Nanobody variants against a Streptomyces PH domain-containing protein

A phenylalanine on a beta strand sits at the heart of this site, ringed by side chains of the starting nanobody. It belongs to the target, a PH domain-containing protein from Streptomyces, of which the sequence here may be one domain. Every structure and every shift in binding below comes from computation, with nothing measured.

Target: MAVDRRNSVVVDINGVAFEDHGVSVDFSWEEIRSVHYKASGNGKALMVAVIHLDGGFFECAVEAKPRERLHQWFAHLAQVLGHYRPMG

Starting nanobody: EVQLVESGGGVVQPGGSLRLSCAASGFTLGDYKMSWVRQAPGKGPEWVSSIVESWGFIYYADSVKGRFTISRDNSKNTLYLQMNSLRPEDTALYYCAREDSRGYRNRIKSSQGTLVTVSS

Modelled complex:
């Protein structure tokens, strides 16, 4: 789980859930084509994107405070995505 | 003010190729997620391909992967769909569409479409 004052990203057994300025959306693993993540251009935020099976594109950004937390979130995402989305 | 104009459709034999164009005006293509969508007679819309500049993503429906290529020319503000190895099931009216990048707001701008018929 990555969270800041307004936004969150949760990746768990149920799938991926975004909260963006009070608006929530959930994706089950069955409806996800792919999940992607990167650092923002200024290096301060985690960006996560979900591509839905129907071609939908969804993204959420979460600021890392302190910035060292970004590294922790990257490592955690790599581990969690490897667990729920093993290579086929 | 926002306009999308498709062209390049036609009749082609199975195994043939066509290149569709979508000229955009009133906005910059690279600022938005752009998609190709098709609708076969008597069916609902089917997503074909999308390009998302902010992530550098290009992705395709499984039914067209490896045969179709989406691209754009920013100097002409034009989106393209190169369709190779066409099959009869690719017969449809093809639309280009602009979508908001913020996932929750499905604001789609589309046009009249261009007809592709694949028939022997």
């Amino acid at each position: 789980m990555a969270v800041d004052r307004r936004n969150s990203v949760v990746v768990d057994i149920n799938g991926v859930a975004f909260e963006d300025h009070g608006v929530s959306v959930d994706f089950s693993w069955e409806e996800i084509r792919s999940v992607h993540y990167k650092a923002s251009g200024n290096g301060k935020a985690l960006m996560v994107a979900v591509i839905h099976l129907d071609g939908g594109f969804f993204e959420c950004a979460v600021e890392a405070k302190p910035r060292e937390r970004l590294h922790q979130w990257f490592a955690h995402l790599a581990q969690v995505l490897g667990h729920y989305r093993p290579m086929g | 003010e926002v306009q999308l104009v498709e062209s390049g459709g036609g009749v082609v034999q199975p195994g043939g190729s066509l290149r569709l164009s979508c000229a955009a005006s009133g906005f910059t293509l690279g600022d938005y997620k752009m998609s190709w969508v098709r609708q076969a007679p008597g069916k609902g819309p089917e997503w074909v391909s999308s390009i998302v500049e902010s992530w550098g993503f290009i992705y395709y429906a499984d039914s067209v992967k490896g045969r179709f290529t989406i691209s754009r020319d920013n100097s002409k503000n034009t989106l393209y769909l190169q369709m190779n190895s066409l099959r009869p099931e690719d017969t449809a009216l093809y639309y280009c569409a602009r979508e908001d990048s913020r996932g929750y707001r499905n604001r789609i701008k589309s046009s009249q479409g261009t007809l592709v018929t694949v028939s022997s």

Numbering is sequential along each chain and follows no antibody scheme. The central phenylalanine is target F57, and the binder starts with an F57 of its own. All swaps are in the binder, in or near its binding loops, CDR1 to CDR3. Each trial is made from and compared with the parent sequence, the best design up to that point.

Trial 1 is F57P/Y59R. Binder F57, in CDR2, lies against target H36, I51 and F57. Binder Y59, just past that loop, touches target I51 and G55 and hydrogen bonds to the G55 backbone. The pair gives a large predicted loss, with no reliable pose. Proline may distort the backbone and arginine may suit I51 poorly, but the effects cannot be separated here.

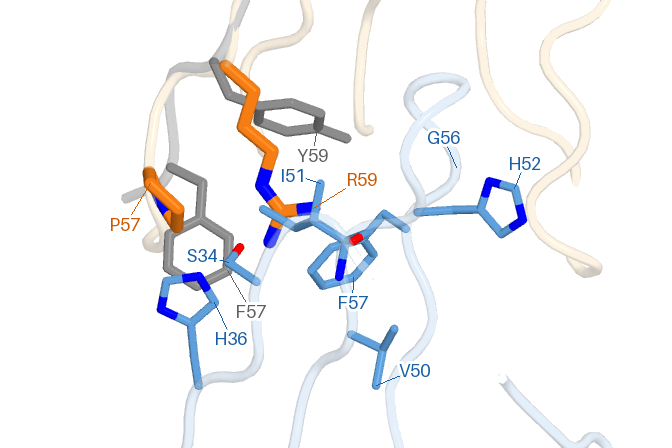
F57P/Y59R laid onto the parent's pose near target H36, I51 and F57, with old side chains gray, new ones orange and target residues blue. Each close-up shows one of several predicted models, with close polar atoms joined by dashes; the discussion ignores those that don't recur across predictions.

Trial 2, Y59N, changes only the tyrosine that meets target I51 and G55. The variant is expected to be a much weaker binder, and its placement is uncertain. Asparagine can hydrogen bond, but probably lacks the reach and surface of the ring.

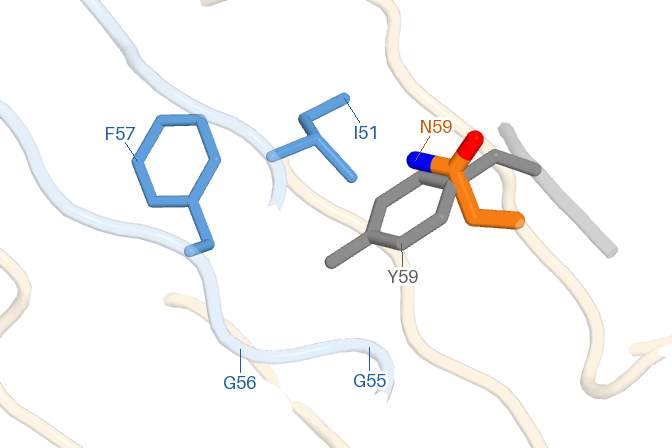
Y59N beside target I51, G55, G56 and F57.

Trial 3 is W55S in CDR2. The tryptophan spreads across target H36, Y37, K38, M47, V48, A49 and F57 and hydrogen bonds to E59. The swap is predicted to be damaging. No dependable pose emerges, but serine presumably leaves most of that patch uncovered.

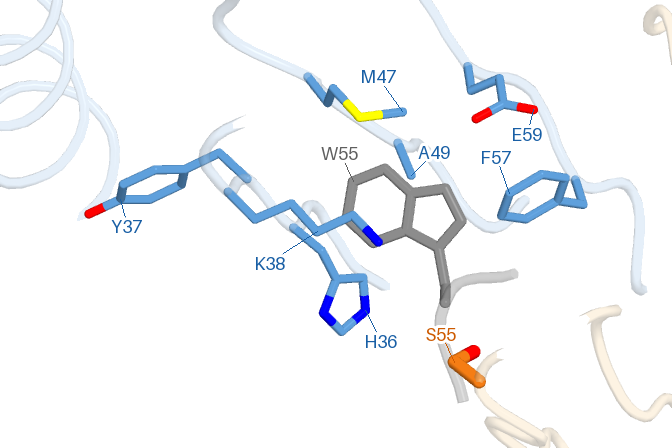
W55S laid onto the parent's pose, with target H36, K38, M47 and E59.

In trial 4, Y59S shortens the side chain facing target I51 and G55. A large predicted loss follows, without a settled pose. The hydroxyl survives, though likely too close to the binder's own backbone to stand in for that of tyrosine.

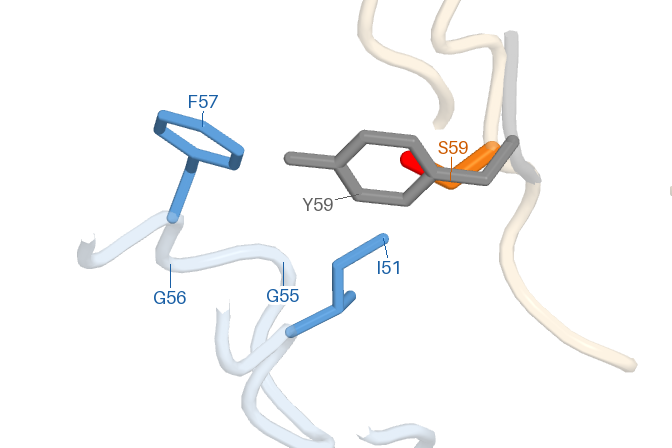
Y59S laid onto the parent's pose near target I51 and G55.

Trial 5 is S54V, at a CDR2 residue whose backbone hydrogen bonds to target K38. This variant is expected to be a weaker binder and cannot be placed confidently. Valine keeps the same backbone atoms, so its branching may instead disturb the shape of the loop.

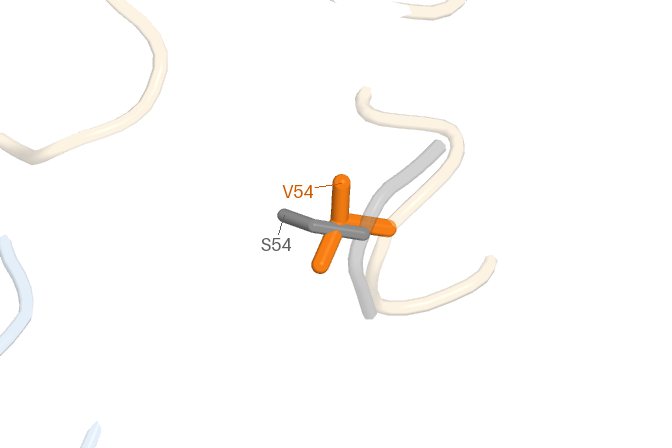
S54V, with no target residue near enough to draw.

Trial 6 is Y104V in CDR3, where the tyrosine rests on target D20, V23 and V25. The swap is predicted to be tolerated, with about no change, and the parent sequence stays. Valine keeps those neighbours and adds target F18 and a backbone hydrogen bond to D20, while binder R105 settles against target V23. These additions may offset the missing ring.

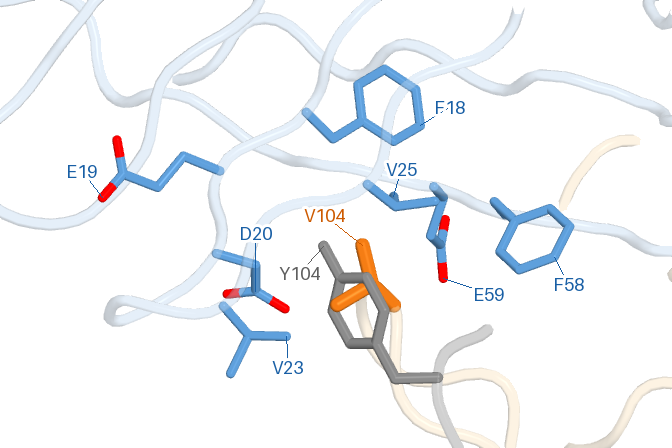
Y104V among target F18, D20, V23 and V25.

Trial 7, Y59M, puts a flexible nonpolar chain where tyrosine meets target I51 and G55. The result is a predicted loss, with an uncertain pose. It is milder than with asparagine or serine, perhaps because methionine offers some packing, though it cannot donate the hydrogen bond.

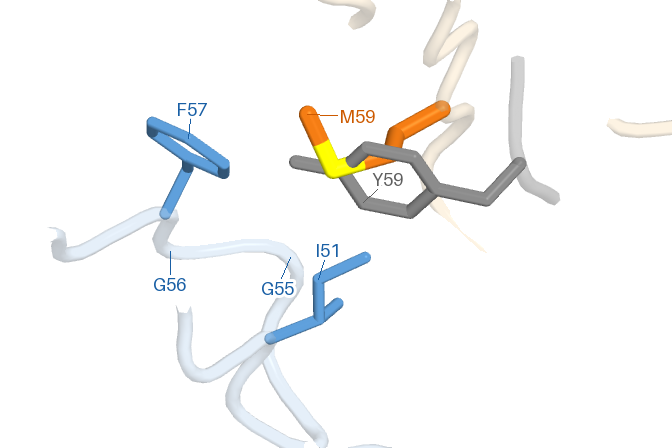
Y59M near target I51, G55 and F57.

Trial 8 is F57Y/R102H. Binder F57 touches target H36, I51 and F57, and R102 in CDR3 forms a salt bridge with target D20. Together the swaps are predicted to be damaging, and the new contacts are unresolved. A shorter, mostly neutral histidine would likely forfeit the salt bridge, but the added hydroxyl could also contribute.

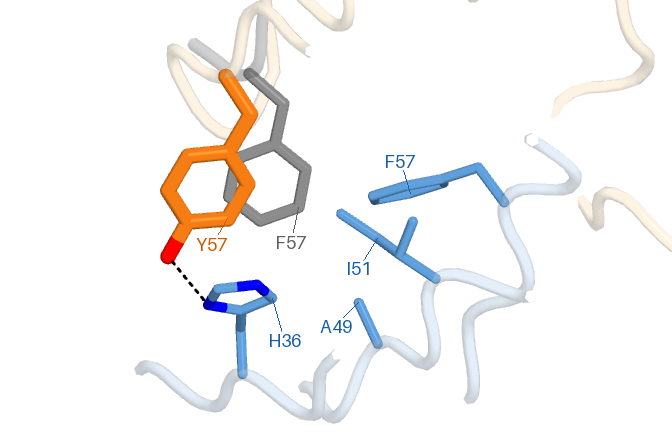
F57Y beside target H36, A49, I51 and F57.

Trial 9, Y104F, removes the hydroxyl from the ring lying on target D20, V23 and V25. This brings a predicted gain and becomes the parent sequence. Phenylalanine holds the same contacts and also reaches target F18. The patch is largely nonpolar, which may favor a ring without a polar tip.

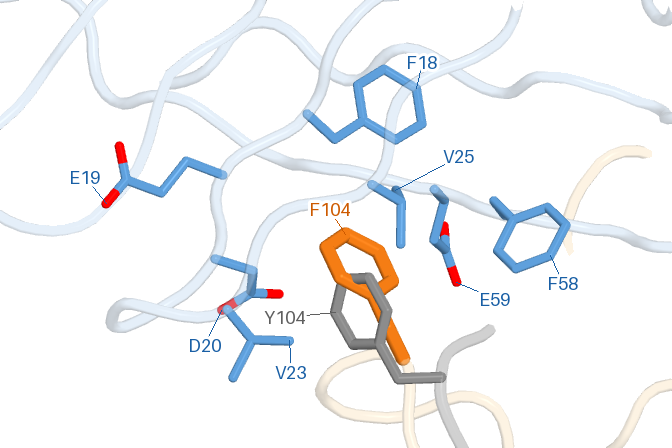
Y104F among target F18, D20, V23 and V25.

Trial 10 is S101T, at a CDR3 serine that only grazes target F57. The swap is predicted to be advantageous and is carried forward. Threonine sits against the target ring, plausibly because its extra methyl group fills a small gap.

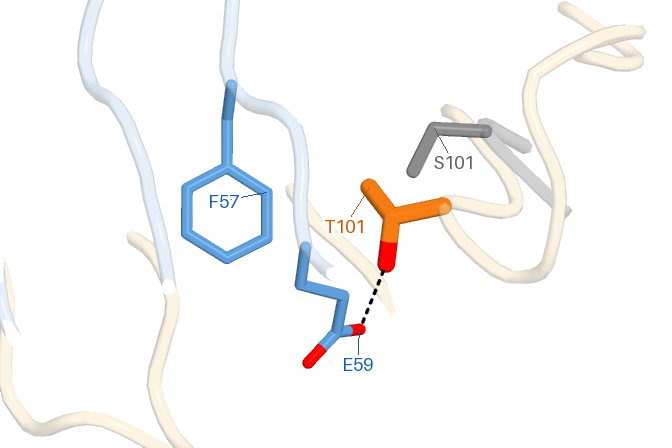
S101T next to target F57 and E59.

Trial 11, W55T, replaces the tryptophan that spans the target strands around H36 and M47 and bonds to E59. The predicted loss is large, and no trustworthy pose remains. Like serine, threonine seems far too small to replace the broad indole ring.

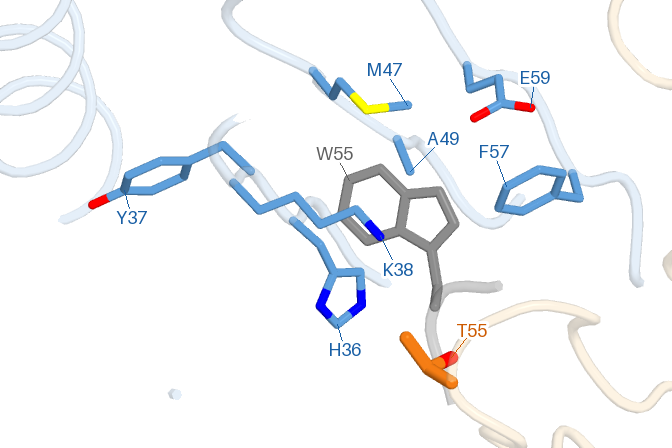
W55T laid onto the parent's pose, with target H36, M47, A49 and E59.

Trial 12 is K33V in CDR1. The lysine lies along target F57 and hydrogen bonds to the backbone of target G55. The variant is expected to be a stronger binder and becomes the parent sequence. Valine keeps the ring contact without the hydrogen bond, and binder T101 loses its packing against target F57. The contacts alone do not explain the gain; avoiding a partly buried charge is one possibility.

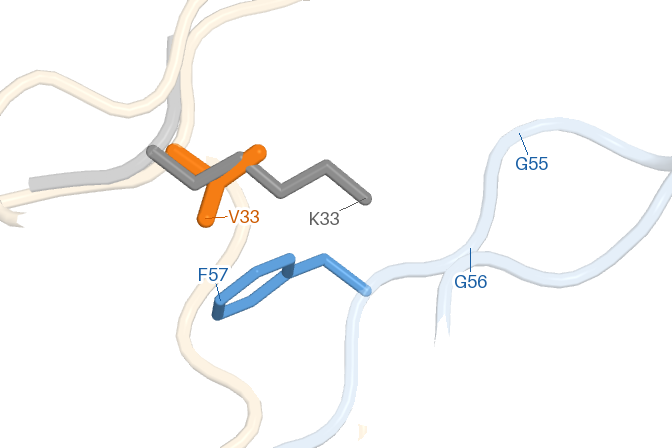
K33V near target G55, G56 and F57.

Trial 13, F104L, exchanges the ring on target F18, D20, V23 and V25 for a branched chain. Predicted binding is about level, so the parent sequence keeps phenylalanine. Leucine touches the same residues plus target E19, suggesting that nonpolar bulk matters more here than aromaticity.

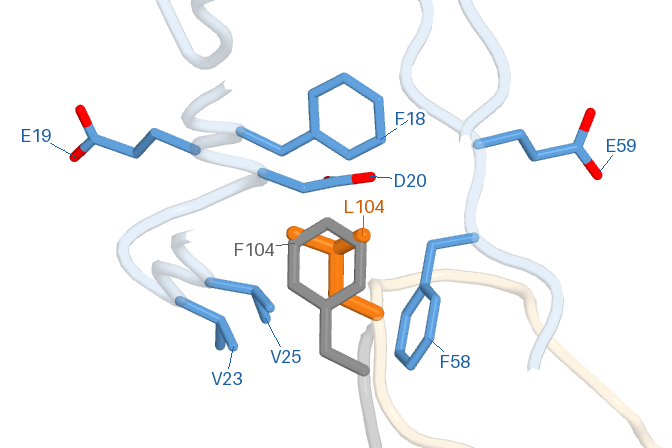
F104L among target F18, E19, D20, V23 and V25.

Trial 14 is S54Y, at the serine whose backbone bonds to target K38. The outcome is a predicted loss. That bond persists, tyrosine touches and hydrogen bonds to target E59, and binder T101 bonds to E59 too, but binder F57 leaves target I51. Fitting the large ring may shift CDR2 at a cost the new bonds do not repay.

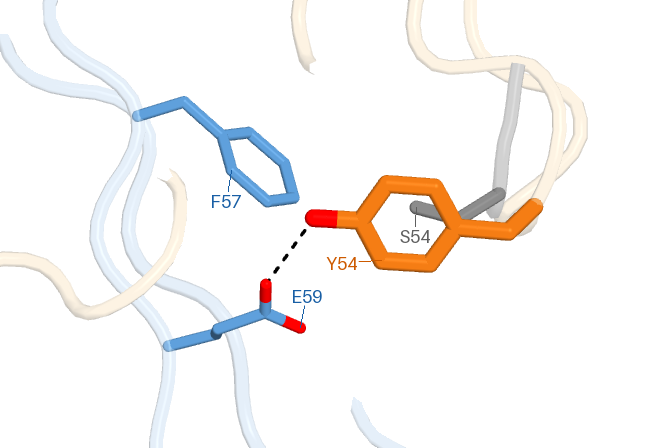
S54Y beside target F57 and E59.

Trial 15 is F57I/F104L. Binder F57 meets target H36, I51 and F57, while binder F104 covers target F18, D20, V23 and V25. The pair is predicted to be advantageous, and both swaps enter the parent sequence. Binder I57 keeps only target H36, and L104 adds target E19. Binder T101 returns to target F57 and hydrogen bonds to E59, and binder N106 bonds to the target F57 backbone. Since F104L alone is neutral, F57I probably makes the difference, by itself or with the leucine, perhaps by letting CDR3 seat more closely.

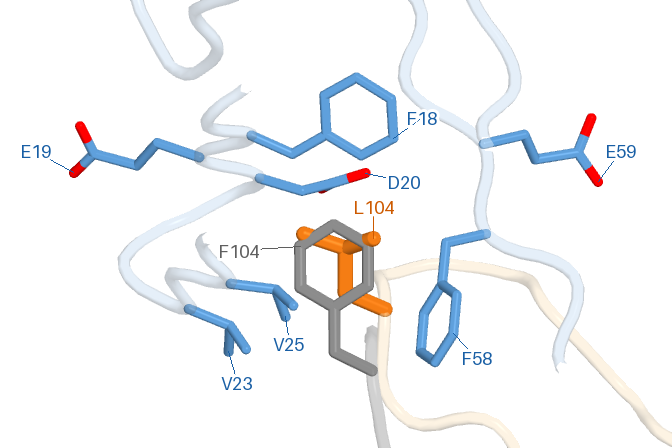
F104L with target F18, E19, D20, V23 and V25.

Trial 16, V33Y, enlarges the CDR1 residue resting on target F57. The variant is expected to be a far weaker binder. Tyrosine still touches that ring and hydrogen bonds to target E59, but binder L104 loses target E19 and binder N106 loses its packing against target F58. The added bulk may push CDR3 out of position.

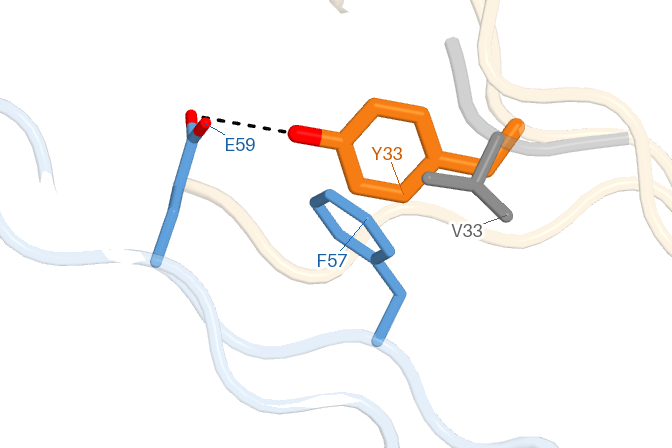
V33Y next to target F57 and E59.

Trial 17 is V52I/R105H. Binder V52 in CDR2 sits against target F57, and R105 in CDR3 only brushes target V23. This combination gives a predicted loss. Isoleucine stays on target F57, histidine rests on V23 and binder I57 reaches target I51. However, the hydrogen bonds from binder T101 and N106 disappear, as does the contact of L104 with target E19. Those losses may outweigh the new packing, though neither swap can be singled out.

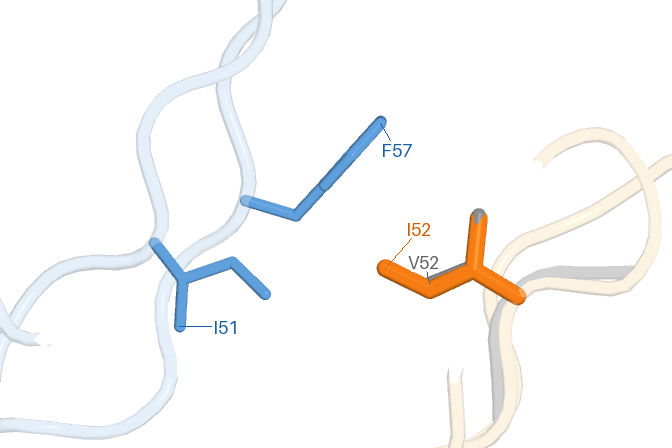
V52I beside target I51 and F57.

Trial 18, W55K, puts a positive charge in place of the tryptophan that covers target H36 to K38 and M47 to A49 and bonds to E59. It is predicted to be severely damaging. The nanobody takes a different pose, in which lysine makes no lasting target contact. A thin, charged chain probably suits this broad patch poorly, especially beside target K38.

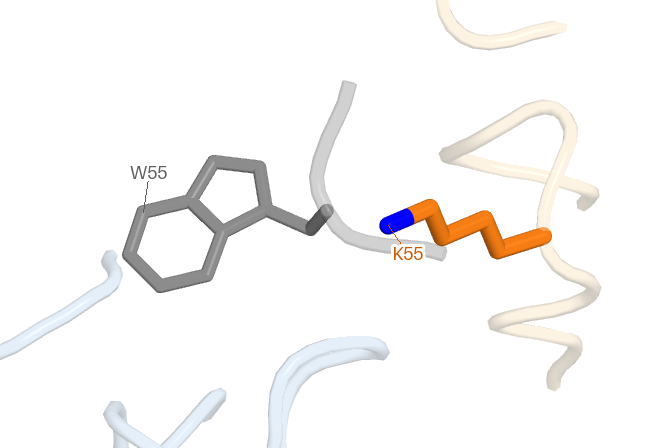
W55K with the old binder laid onto the new pose and no target residue near enough to draw.

Trial 19, W55L, offers that same patch a nonpolar side chain. Again the predicted loss is large, and the pose is unresolved. Hydrophobicity alone appears insufficient, as leucine has neither the flat area of tryptophan nor its hydrogen bond donor.

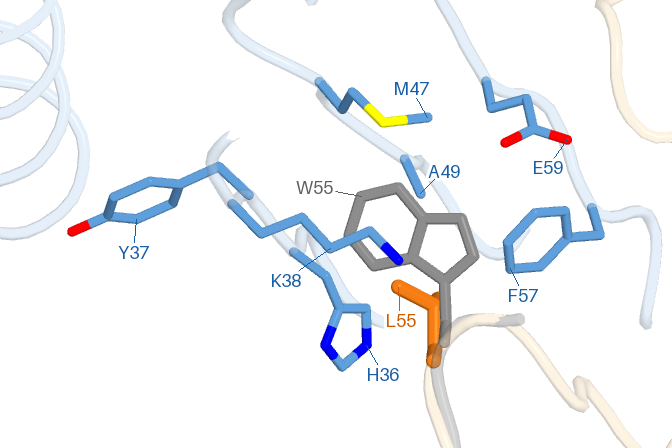
W55L laid onto the parent's pose, with target H36, K38, M47 and E59.

The best design overall comes from trial 15 and carries K33V/F57I/S101T/Y104L relative to the start. It is expected to be a much stronger binder than the starting nanobody, and its interface is modelled with confidence.

Final nanobody: EVQLVESGGGVVQPGGSLRLSCAASGFTLGDYVMSWVRQAPGKGPEWVSSIVESWGIIYYADSVKGRFTISRDNSKNTLYLQMNSLRPEDTALYYCAREDTRGLRNRIKSSQGTLVTVSS

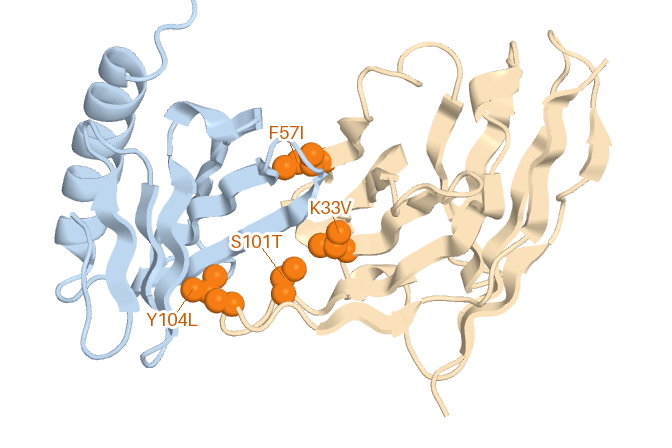
The final complex, with the target pale blue, the binder pale orange and side chains that differ from the start as orange spheres.

The predictions favor a binder anchored by W55, lying across the target strands and bonding to target E59, and Y59, covering target I51 and bonding to the G55 backbone. Every replacement tried at either position gives a predicted loss. Around target F57 and H36 they favor compact, branched binder side chains: V33, V52, T101 and I57, the last tested only together with L104. At binder position 104, phenylalanine or leucine suits the nonpolar patch of target F18, V23 and V25.

In the final model, the binder's S54 backbone bonds to target K38, its T101 to target E59 and its N106 to the target F57 backbone. In the binder framework, W47 lies against target R33, D54 and G55, and D62 forms a salt bridge with target R33, though no trial varies either.

The predictions disfavor tyrosine at binder position 33, valine or tyrosine at 54, and the pairs F57Y/R102H and V52I/R105H. Overall they favor keeping both aromatic anchors and fitting modest side chains around the central phenylalanine, rather than adding bulk for an extra hydrogen bond.